# Shaping an antibody against a lipoyl-binding domain

A glutamine in a surface loop offers a binder several partners: its amide can both donate and accept hydrogen bonds, and its backbone can form more. One such residue marks the site considered here, on a lipoyl-binding domain-containing protein from Actinomycetes. The binder is an antibody Fv.

Target sequence: MGDVVPVKMPKLTMAATEATFLEWLVEDGAAVAEGEPIYTVATDKVENEVESPATGTLRHGDAEPETDYPVGTQLGMIETR

Starting design: VH: QVQLQESGPGLVKPSETLSLTCTVSGFSISGLEGHWVRQAPGKGLEWLGVILNPELTYYNTPFTSRLTISVDTSKNQFSLKLSSVTAADTAVYYCARLDNTGDEHWGQGTLVTVSS VL: EIVLTQSPDFQSVTPKEKVTITCRASQSVRSWLHWYQQKPDQSPKLLIKHATTLESGIPSRFSGSGSGTDFTLTINSLEAEDAATYYCQQDDIYPFTFGQGTKLEIK

This is the structural model for those sequences.
Amino acid sequence: MGDVVPVKMPKLTMAATEATFLEWLVEDGAAVAEGEPIYTVATDKVENEVESPATGTLRHGDAEPETDYPVGTQLGMIETR
Amino acid sequence: QVQLQESGPGLVKPSETLSLTCTVSGFSISGLEGHWVRQAPGKGLEWLGVILNPELTYYNTPFTSRLTISVDTSKNQFSLKLSSVTAADTAVYYCARLDNTGDEHWGQGTLVTVSS
Amino acid sequence: EIVLTQSPDFQSVTPKEKVTITCRASQSVRSWLHWYQQKPDQSPKLLIKHATTLESGIPSRFSGSGSGTDFTLTINSLEAEDAATYYCQQDDIYPFTFGQGTKLEIK
Repeated sequence: MGDVVPVKMPKLTMAATEATFLEWLVEDGAAVAEGEPIYTVATDKVENEVESPATGTLRHGDAEPETDYPVGTQLGMIETR
Repeated sequence: QVQLQESGPGLVKPSETLSLTCTVSGFSISGLEGHWVRQAPGKGLEWLGVILNPELTYYNTPFTSRLTISVDTSKNQFSLKLSSVTAADTAVYYCARLDNTGDEHWGQGTLVTVSS
Repeated sequence: EIVLTQSPDFQSVTPKEKVTITCRASQSVRSWLHWYQQKPDQSPKLLIKHATTLESGIPSRFSGSGSGTDFTLTINSLEAEDAATYYCQQDDIYPFTFGQGTKLEIK
């Protein structure tokens, strides 16, 4: 059983308390590499790609498109080996 | 206003299954994680696990074989089952969740005593 | 798993004094370190999230600092109501973990 890393809504700016989840860029269950873009979010009308925190298998949570989530909300997981 | 309330039996016999439900009101739990935390009398806090959706959970290492966390979004509830309990599982059990503004909410806690 | 070690375990403090509680992580948790206050017979209450961000409704005498492995909770000018047990908690990597707690009493 390898480590598991949460995928969380990032703190994109020092003042940000939330961001809008837009879409996953990688399918549930697909392999991802650390640093690979895996989803997009928006703050103040600026879209950002968020990179995978680890290499492993991406598992999606139930984040809904166009929905605001607080910084730190767990959006999914990366299952490492 | 978000409120979380734990419910379930306060006394469980050794070797049986502890079962608790966290009922959330004031906000839908769809798309948000649910956590369980416990605290043995006079001891510190121990994180038990999280559920993100019905098929995506993570359980703290000592509990991987005994713990099941589940969610029913139609009832706005998530639940805990801990099998094969012993006296070491006697604790106050808390559920916790963020609300839609980013504030964290905890239930008031429920004491479960494991005793023969 | 990441072990969080708090210091001190216990401290008796005179009102109006500055209190510093530390939390050391066994490996970096970046800034995903949070501080909770717990009074007897109550649920834990979040004070500081993401190392430095004050939770809404928390008095400004509380502050947090640090990143990586070394974090500090500071209470400037302690009030009697601040007598409680304080926990740090990390959520950077599963399993999430709490420090062992620091109990503050008022003298």

All structures and binding outcomes here are computed, and none is measured experimentally. Binder residues carry H: or L: for the heavy or light chain and are numbered sequentially along each; unprefixed residues belong to the target.

Initially, H:Glu33, H:His35, L:Tyr94 and L:Phe96 surround the glutamine, Gln74. CDR-H2 covers Met77, while CDR-L3 follows the strand from Val4 to Lys8. Each trial mutates the best design so far, the incumbent, and mutations are carried forward only when the variant displaces it.

## 1. H:Gly34→Arg

What H:Gly34→Arg does is boost predicted binding, and the variant becomes the incumbent. Neither residue at this CDR-H1 position touches the target consistently, so the contacts leave the gain unexplained.

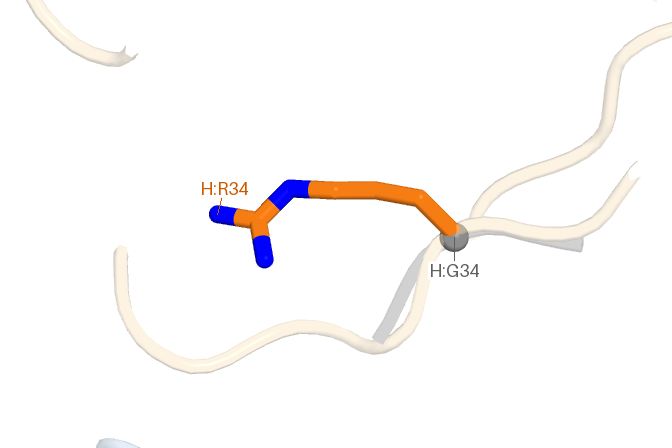
H:Gly34→Arg, with the old residue gray and the new orange; target residues, blue in close-ups, are too distant to appear. Each close-up shows one of several predicted models, with close polar atoms joined by dashes; the text counts only contacts that most of the models share.

## 2. H:Asn100→Gly

With H:Asn100→Gly, the modelled interaction keeps about the strength of the incumbent, which stays. The CDR-H3 asparagine only grazes Glu18, Asp68, Tyr69 and Pro70, and glycine makes no lasting contact. Those glancing contacts apparently contribute little.

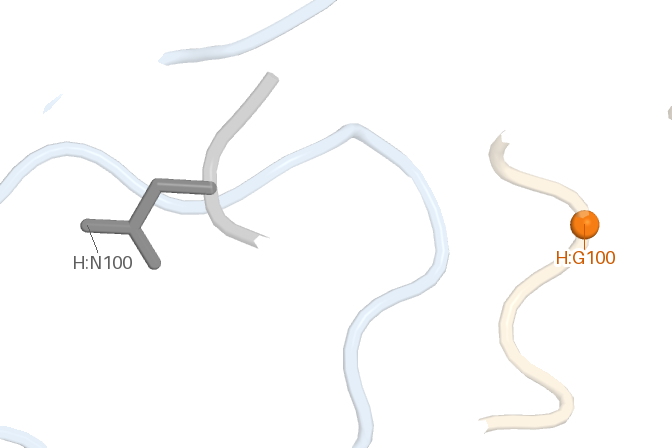
H:Asn100→Gly, with the old binder overlaid on the new pose and no target residue in range.

## 3. H:Leu56→Phe

The H:Leu56→Phe variant's affinity is estimated to be lower than the incumbent's. In CDR-H2, leucine rests against Arg59 and Met77, whereas phenylalanine retains only Met77. H:Leu52 also leaves Gly76 and Met77, and H:Asn53 loses its hydrogen bond to the His60 backbone. The bulkier ring may unseat the loop.

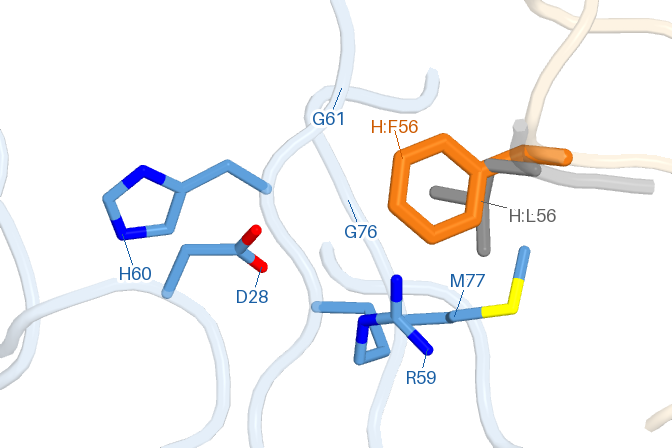
H:Leu56→Phe beside Arg59, His60, Gly76 and Met77.

## 4. H:Ser30→Tyr and H:Leu98→Thr

For H:Ser30→Tyr with H:Leu98→Thr, the predicted interface is worse than the incumbent's. H:Leu98 lies against Thr73, but the smaller threonine merely brushes Pro70. In CDR-H1, tyrosine trades a faint contact with Glu64 for one with Tyr69. New packing of H:Leu32 against Asp62, Ala63 and Thr73 apparently does not compensate, and neither mutation can be blamed alone.

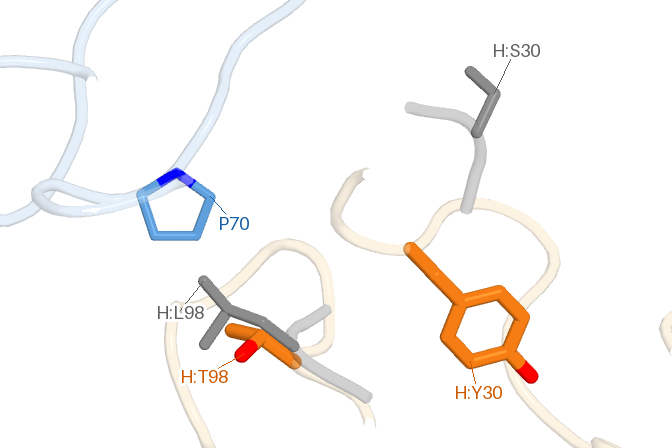
H:Ser30→Tyr and H:Leu98→Thr with Pro70, the old binder overlaid on the new pose.

## 5. H:Asn53→Ser and H:Asp99→Gly

The variant carrying H:Asn53→Ser and H:Asp99→Gly is predicted to behave as an improved binder, and both mutations are kept. Serine gives up asparagine's hydrogen bonds to Asp62 and the His60 backbone, settling against Gly61 and Asp62. Glycine removes a marginal CDR-H3 contact with Pro70.

Asp62 gains three partners: the backbone of H:Gly31, H:Leu52 through a backbone-to-backbone hydrogen bond, and the previously installed H:Arg34 through a salt bridge. This network plausibly explains the gain, although the two mutations' shares are unknown.

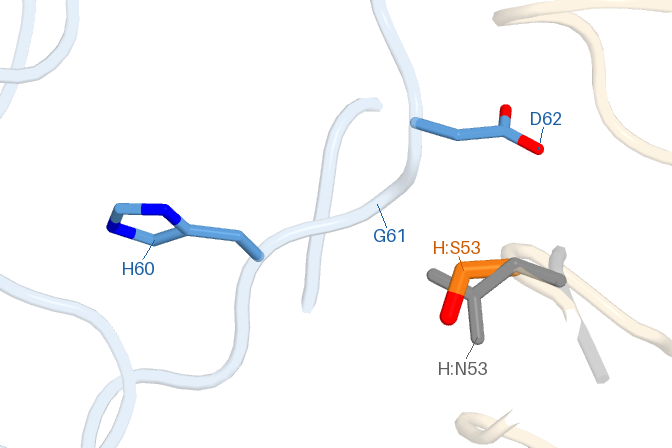
H:Asn53→Ser beside His60, Gly61 and Asp62.

## 6. L:Tyr94→Trp and L:Phe96→His

Together, L:Tyr94→Trp and L:Phe96→His greatly reduce predicted binding. Tryptophan preserves most of tyrosine's contacts but loses Val5 and the backbone hydrogen bond with Val4. Histidine replaces phenylalanine's packing against Pro6 and Gln74 with a hydrogen bond to Gln74, while H:Glu33 loses one to that residue. The pair seems to disturb the fit of CDR-L3 along the strand.

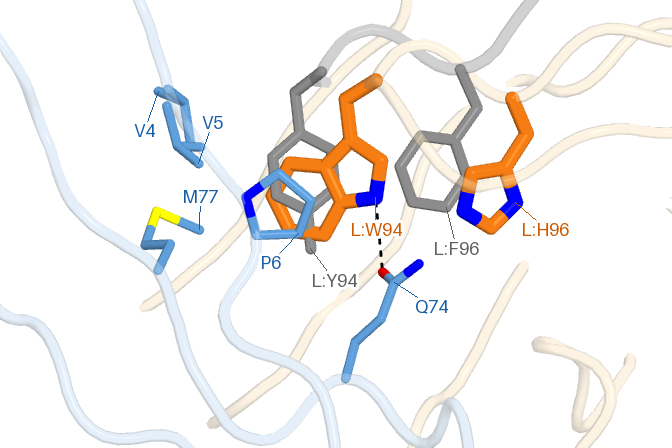
L:Tyr94→Trp and L:Phe96→His with Val4, Val5, Pro6, Gln74 and Met77.

## 7. H:Asn100→Thr and L:Tyr94→Trp

With H:Asn100→Thr and L:Tyr94→Trp, the modelled interaction loses a great deal of strength against the incumbent. Threonine drops faint contacts with Val71 and Gly72. Tryptophan keeps the Val4 backbone bond this time but loses Val5 and the hydrogen bond to Gln74. H:Glu33 also loses a bond to Gln74, H:Leu52 leaves Met77, and L:Ile93 leaves Asp3. Suspicion falls on the recurring tryptophan, though this pairing does not isolate it.

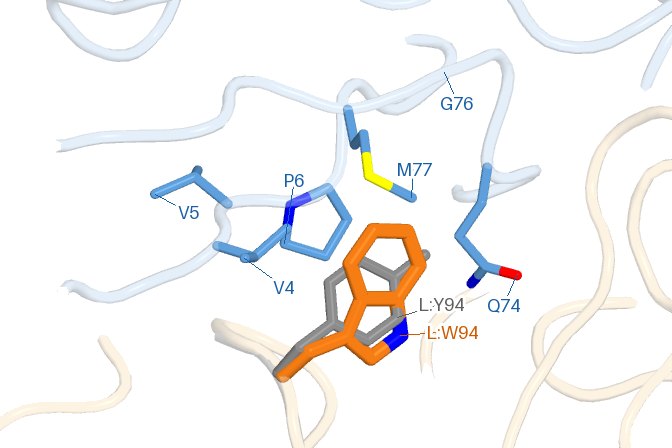
L:Tyr94→Trp with Val4, Val5, Pro6, Gln74 and Met77.

## 8. L:Ile93→Leu

The L:Ile93→Leu variant's affinity is estimated to be higher than the incumbent's, so leucine is carried forward. Both isomers contact Asp3 and Val5. Leucine branches farther from the backbone and may fit this strand more comfortably, but the contacts themselves show no difference.

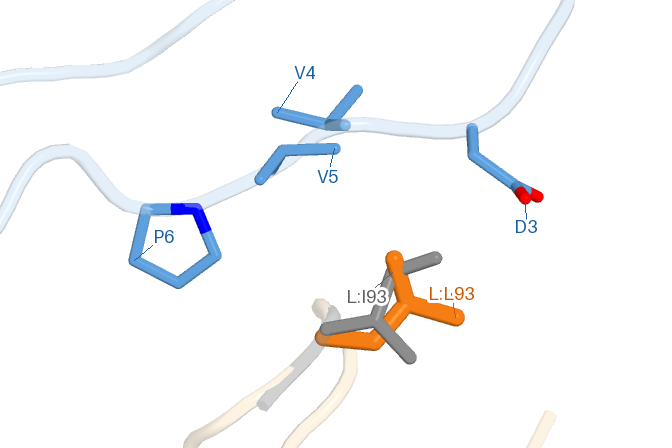
L:Ile93→Leu beside Asp3, Val4, Val5 and Pro6.

## 9. L:Tyr94→Trp

For L:Tyr94→Trp alone, the computed interface is worse than the incumbent's. Tryptophan keeps the strand contacts and Met77 but presses against Gln74 without hydrogen bonding to it. H:Glu33 loses its bond to the Gln74 backbone, and H:Leu52 leaves Gln74 and Met77, although the H:Leu98 backbone gains a bond to Gln74 and H:Thr101 reaches Val71.

All three tryptophan variants cost H:Glu33 a hydrogen bond, suggesting that the larger ring disturbs the shared hold of both chains on Gln74.

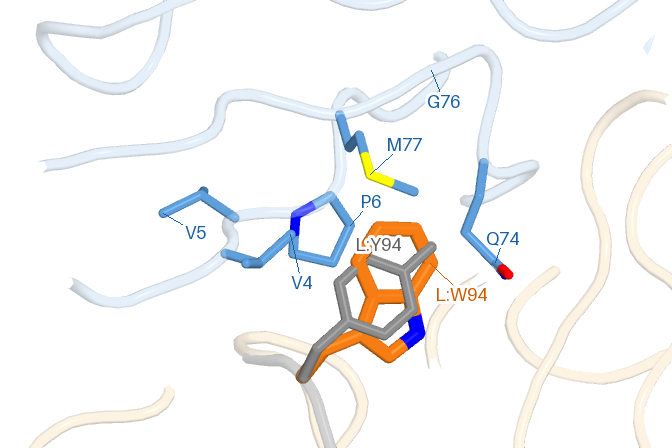
L:Tyr94→Trp amid Val4, Pro6, Gln74, Gly76 and Met77.

## 10. H:Val50→Ile and H:Gly99→Val

The variant with H:Val50→Ile and H:Gly99→Val is modelled as an improved binder and becomes the incumbent. H:Val50 scarcely reaches Met77, whereas isoleucine, one carbon larger, packs against Gln74. H:Val99 skims Thr73, where glycine skims Pro70 and Val71. Gln74 also switches its hydrogen bond from L:Tyr94 to L:Asp91. Closer packing around the glutamine is a plausible cause, but the credit belongs to the pair.

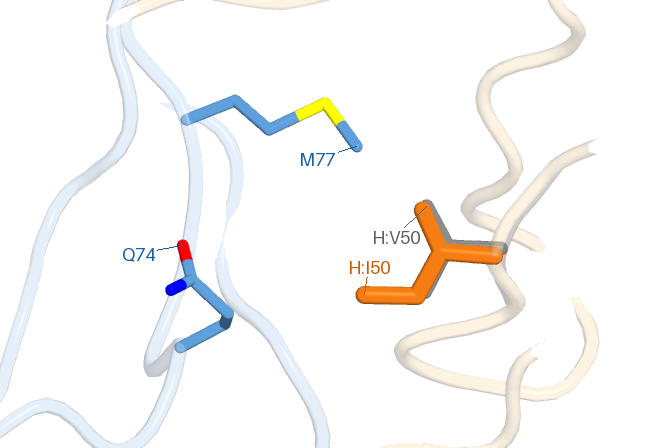
H:Val50→Ile beside Gln74 and Met77.

## 11. H:Glu33→Asn and H:Leu56→Ser

What H:Glu33→Asn and H:Leu56→Ser do is reduce predicted binding. Asparagine keeps the Gln74 contacts but loses Thr73. Serine exchanges packing against Arg59 and Met77 for a hydrogen bond to the His60 backbone, and L:Phe96 leaves Pro6. Both side chains are shorter, and the new bond probably cannot repay the lost packing.

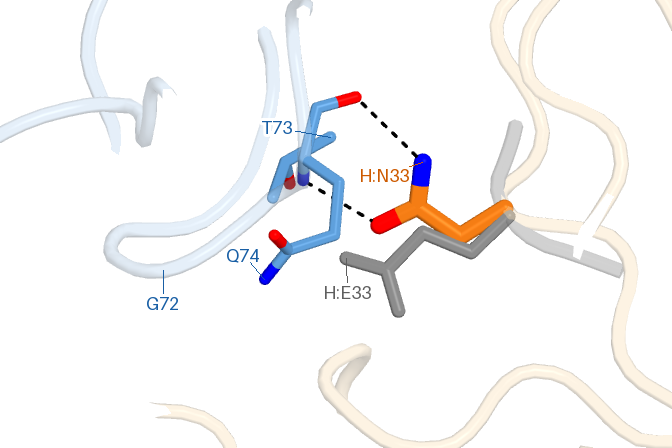
H:Glu33→Asn beside Gly72, Thr73 and Gln74.

## 12. H:Leu56→Glu

With H:Leu56→Glu, the predicted interaction loses strength against the incumbent. Glutamate might seem a partner for Arg59, yet it forms no salt bridge, loses that contact and only grazes Met77. H:Leu32 leaves Tyr69, and the Gln74 hydrogen bond moves from L:Asp91 to L:Tyr94. Taken with phenylalanine and serine, this suggests a preference for a medium-sized aliphatic side chain.

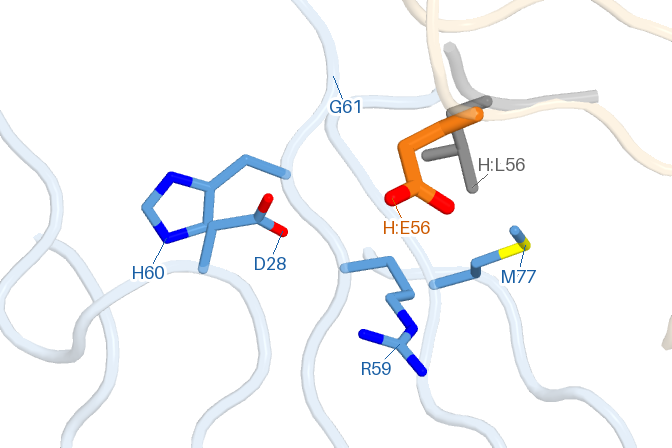
H:Leu56→Glu with Asp28, Arg59, His60 and Met77.

## 13. H:Thr101→Met

The H:Thr101→Met variant's affinity is estimated to be close to that of the incumbent, which stays. Threonine lightly touches Thr17, Pro70 and Val71 from CDR-H3. Methionine packs against Lys11 and Val71 and forms a backbone hydrogen bond with Val71, while Gln74 again trades L:Asp91 for L:Tyr94. Added contacts need not improve a prediction.

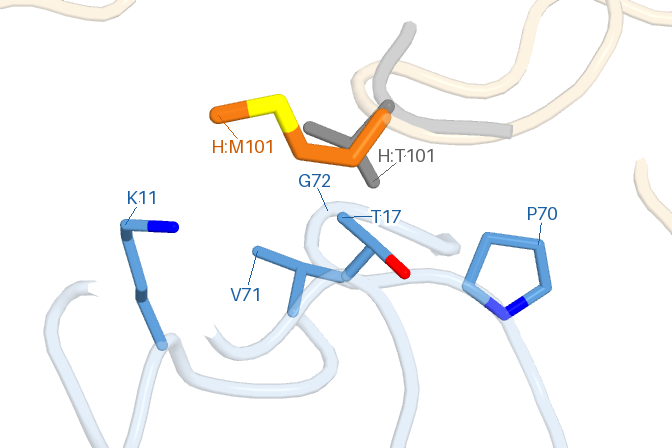
H:Thr101→Met with Lys11, Thr17, Pro70 and Val71.

## 14. H:Glu33→Leu and L:Phe96→Thr

For H:Glu33→Leu with L:Phe96→Thr, the predicted interface is worse than the incumbent's. Leucine keeps Thr73 but loses Gln74, and its side chain cannot hydrogen bond. Threonine loses phenylalanine's contacts with Pro6 and Gln74. L:Tyr94 regains its Gln74 bond but leaves Val5, while Lys8 gains packing from L:Asp91 and a like-charged neighbor in L:Arg30. Uncovering Gln74 probably matters, though the mutations' effects cannot be separated.

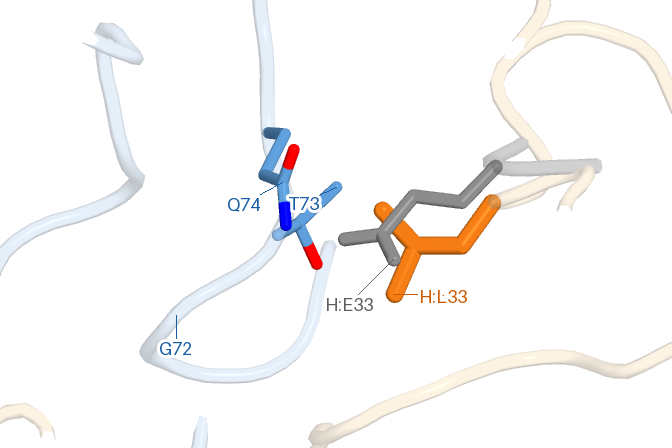
H:Glu33→Leu beside Gly72, Thr73 and Gln74.

## 15. H:Val99→Asn

The H:Val99→Asn variant is predicted to behave much like the incumbent, so valine stays. Asparagine turns a glancing contact with Thr73 into packing, and L:Tyr94 regains its bond to Gln74. This CDR-H3 position appears to tolerate both polar and nonpolar residues.

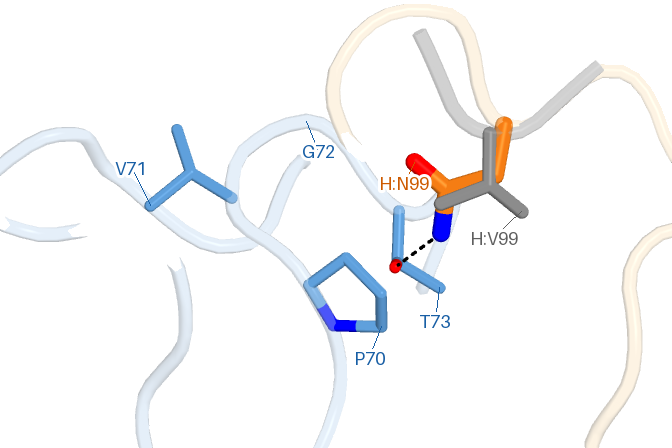
H:Val99→Asn with Pro70, Val71, Gly72 and Thr73.

## 16. L:Leu93→Ile

The effect of L:Leu93→Ile is to reduce predicted binding. Isoleucine keeps Asp3 but loses Val5. This reversal agrees with trial 8 and supports the inference that leucine's shape better suits the strand.

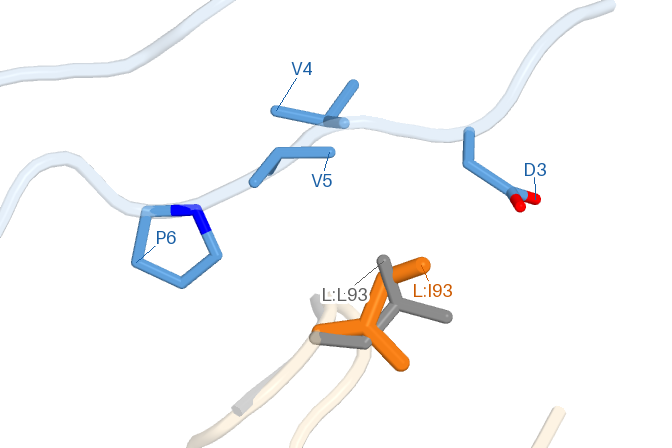
L:Leu93→Ile beside Asp3, Val4, Val5 and Pro6.

## 17. H:Ser53→Lys and L:Trp32→His

With H:Ser53→Lys and L:Trp32→His, the modelled interaction keeps roughly the incumbent's strength, and neither is adopted. Lysine leaves Gly61 and Asp62, forms a salt bridge with Asp28, and lies against His60, bonding to its backbone. In CDR-L1, histidine keeps Lys8 and adds a hydrogen bond to it but loses Gly72.

Elsewhere, L:His50 reaches Val71 and L:Asp91 packs against Lys8, while Gln74 loses H:Leu52 and trades L:Asp91 for L:Tyr94. Gains and losses may cancel.

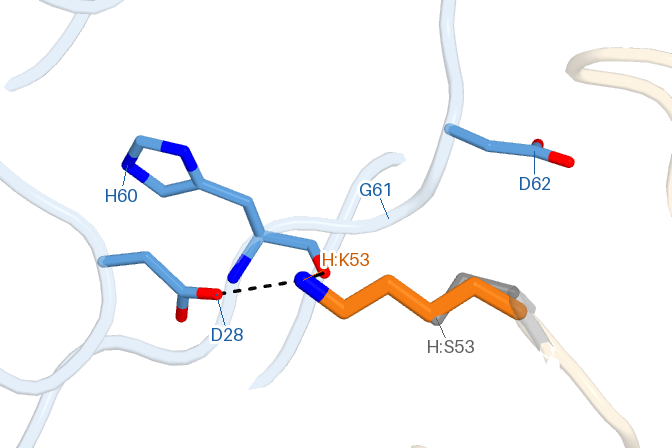
H:Ser53→Lys with Asp28, His60, Gly61 and Asp62.

## What the target wants

The best design is the variant from trial 10. It differs from the start by H:Gly34→Arg, H:Val50→Ile, H:Asn53→Ser, H:Asp99→Val and L:Ile93→Leu. Its predicted binding is far better, and its interface is modelled with confidence.

Final design: VH: QVQLQESGPGLVKPSETLSLTCTVSGFSISGLERHWVRQAPGKGLEWLGIILSPELTYYNTPFTSRLTISVDTSKNQFSLKLSSVTAADTAVYYCARLVNTGDEHWGQGTLVTVSS VL: EIVLTQSPDFQSVTPKEKVTITCRASQSVRSWLHWYQQKPDQSPKLLIKHATTLESGIPSRFSGSGSGTDFTLTINSLEAEDAATYYCQQDDLYPFTFGQGTKLEIK

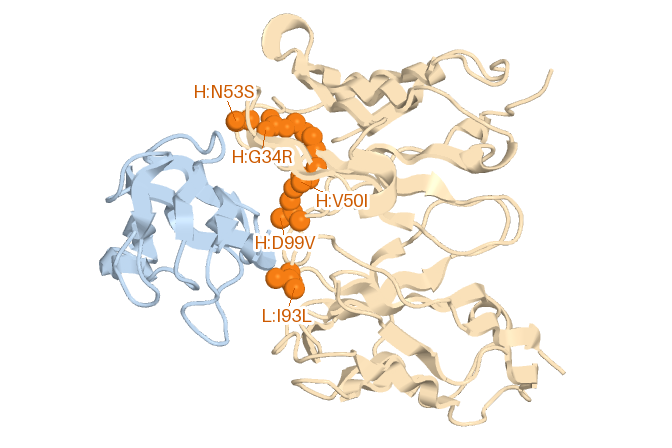
The final complex, with the target pale blue, the binder pale orange and side chains differing from the start as orange spheres.

The predictions favor enclosing Gln74 with hydrogen bonds from H:Glu33 and L:Asp91 and nonpolar packing from H:Ile50, H:Leu52 and L:Phe96. Along the strand from Asp3 to Lys8, they favor leucine at L:93 and tyrosine at L:94, with acidic L:Asp91 and aromatic L:Trp32 meeting the lysine. Met77 takes a hydrophobic cover of H:Leu52, H:Leu56 and H:Tyr58, while Asp62 pairs with basic H:Arg34 and nearby backbone groups beside the small H:Ser53.

CDR-H3 positions H:99 to H:101 appear more permissive. The predictions argue against tryptophan at L:94, isoleucine at L:93, and aromatic or acidic replacements for H:Leu56. On the weaker evidence of paired mutations, they also favor leaving H:Glu33, H:Leu98 and L:Phe96 intact.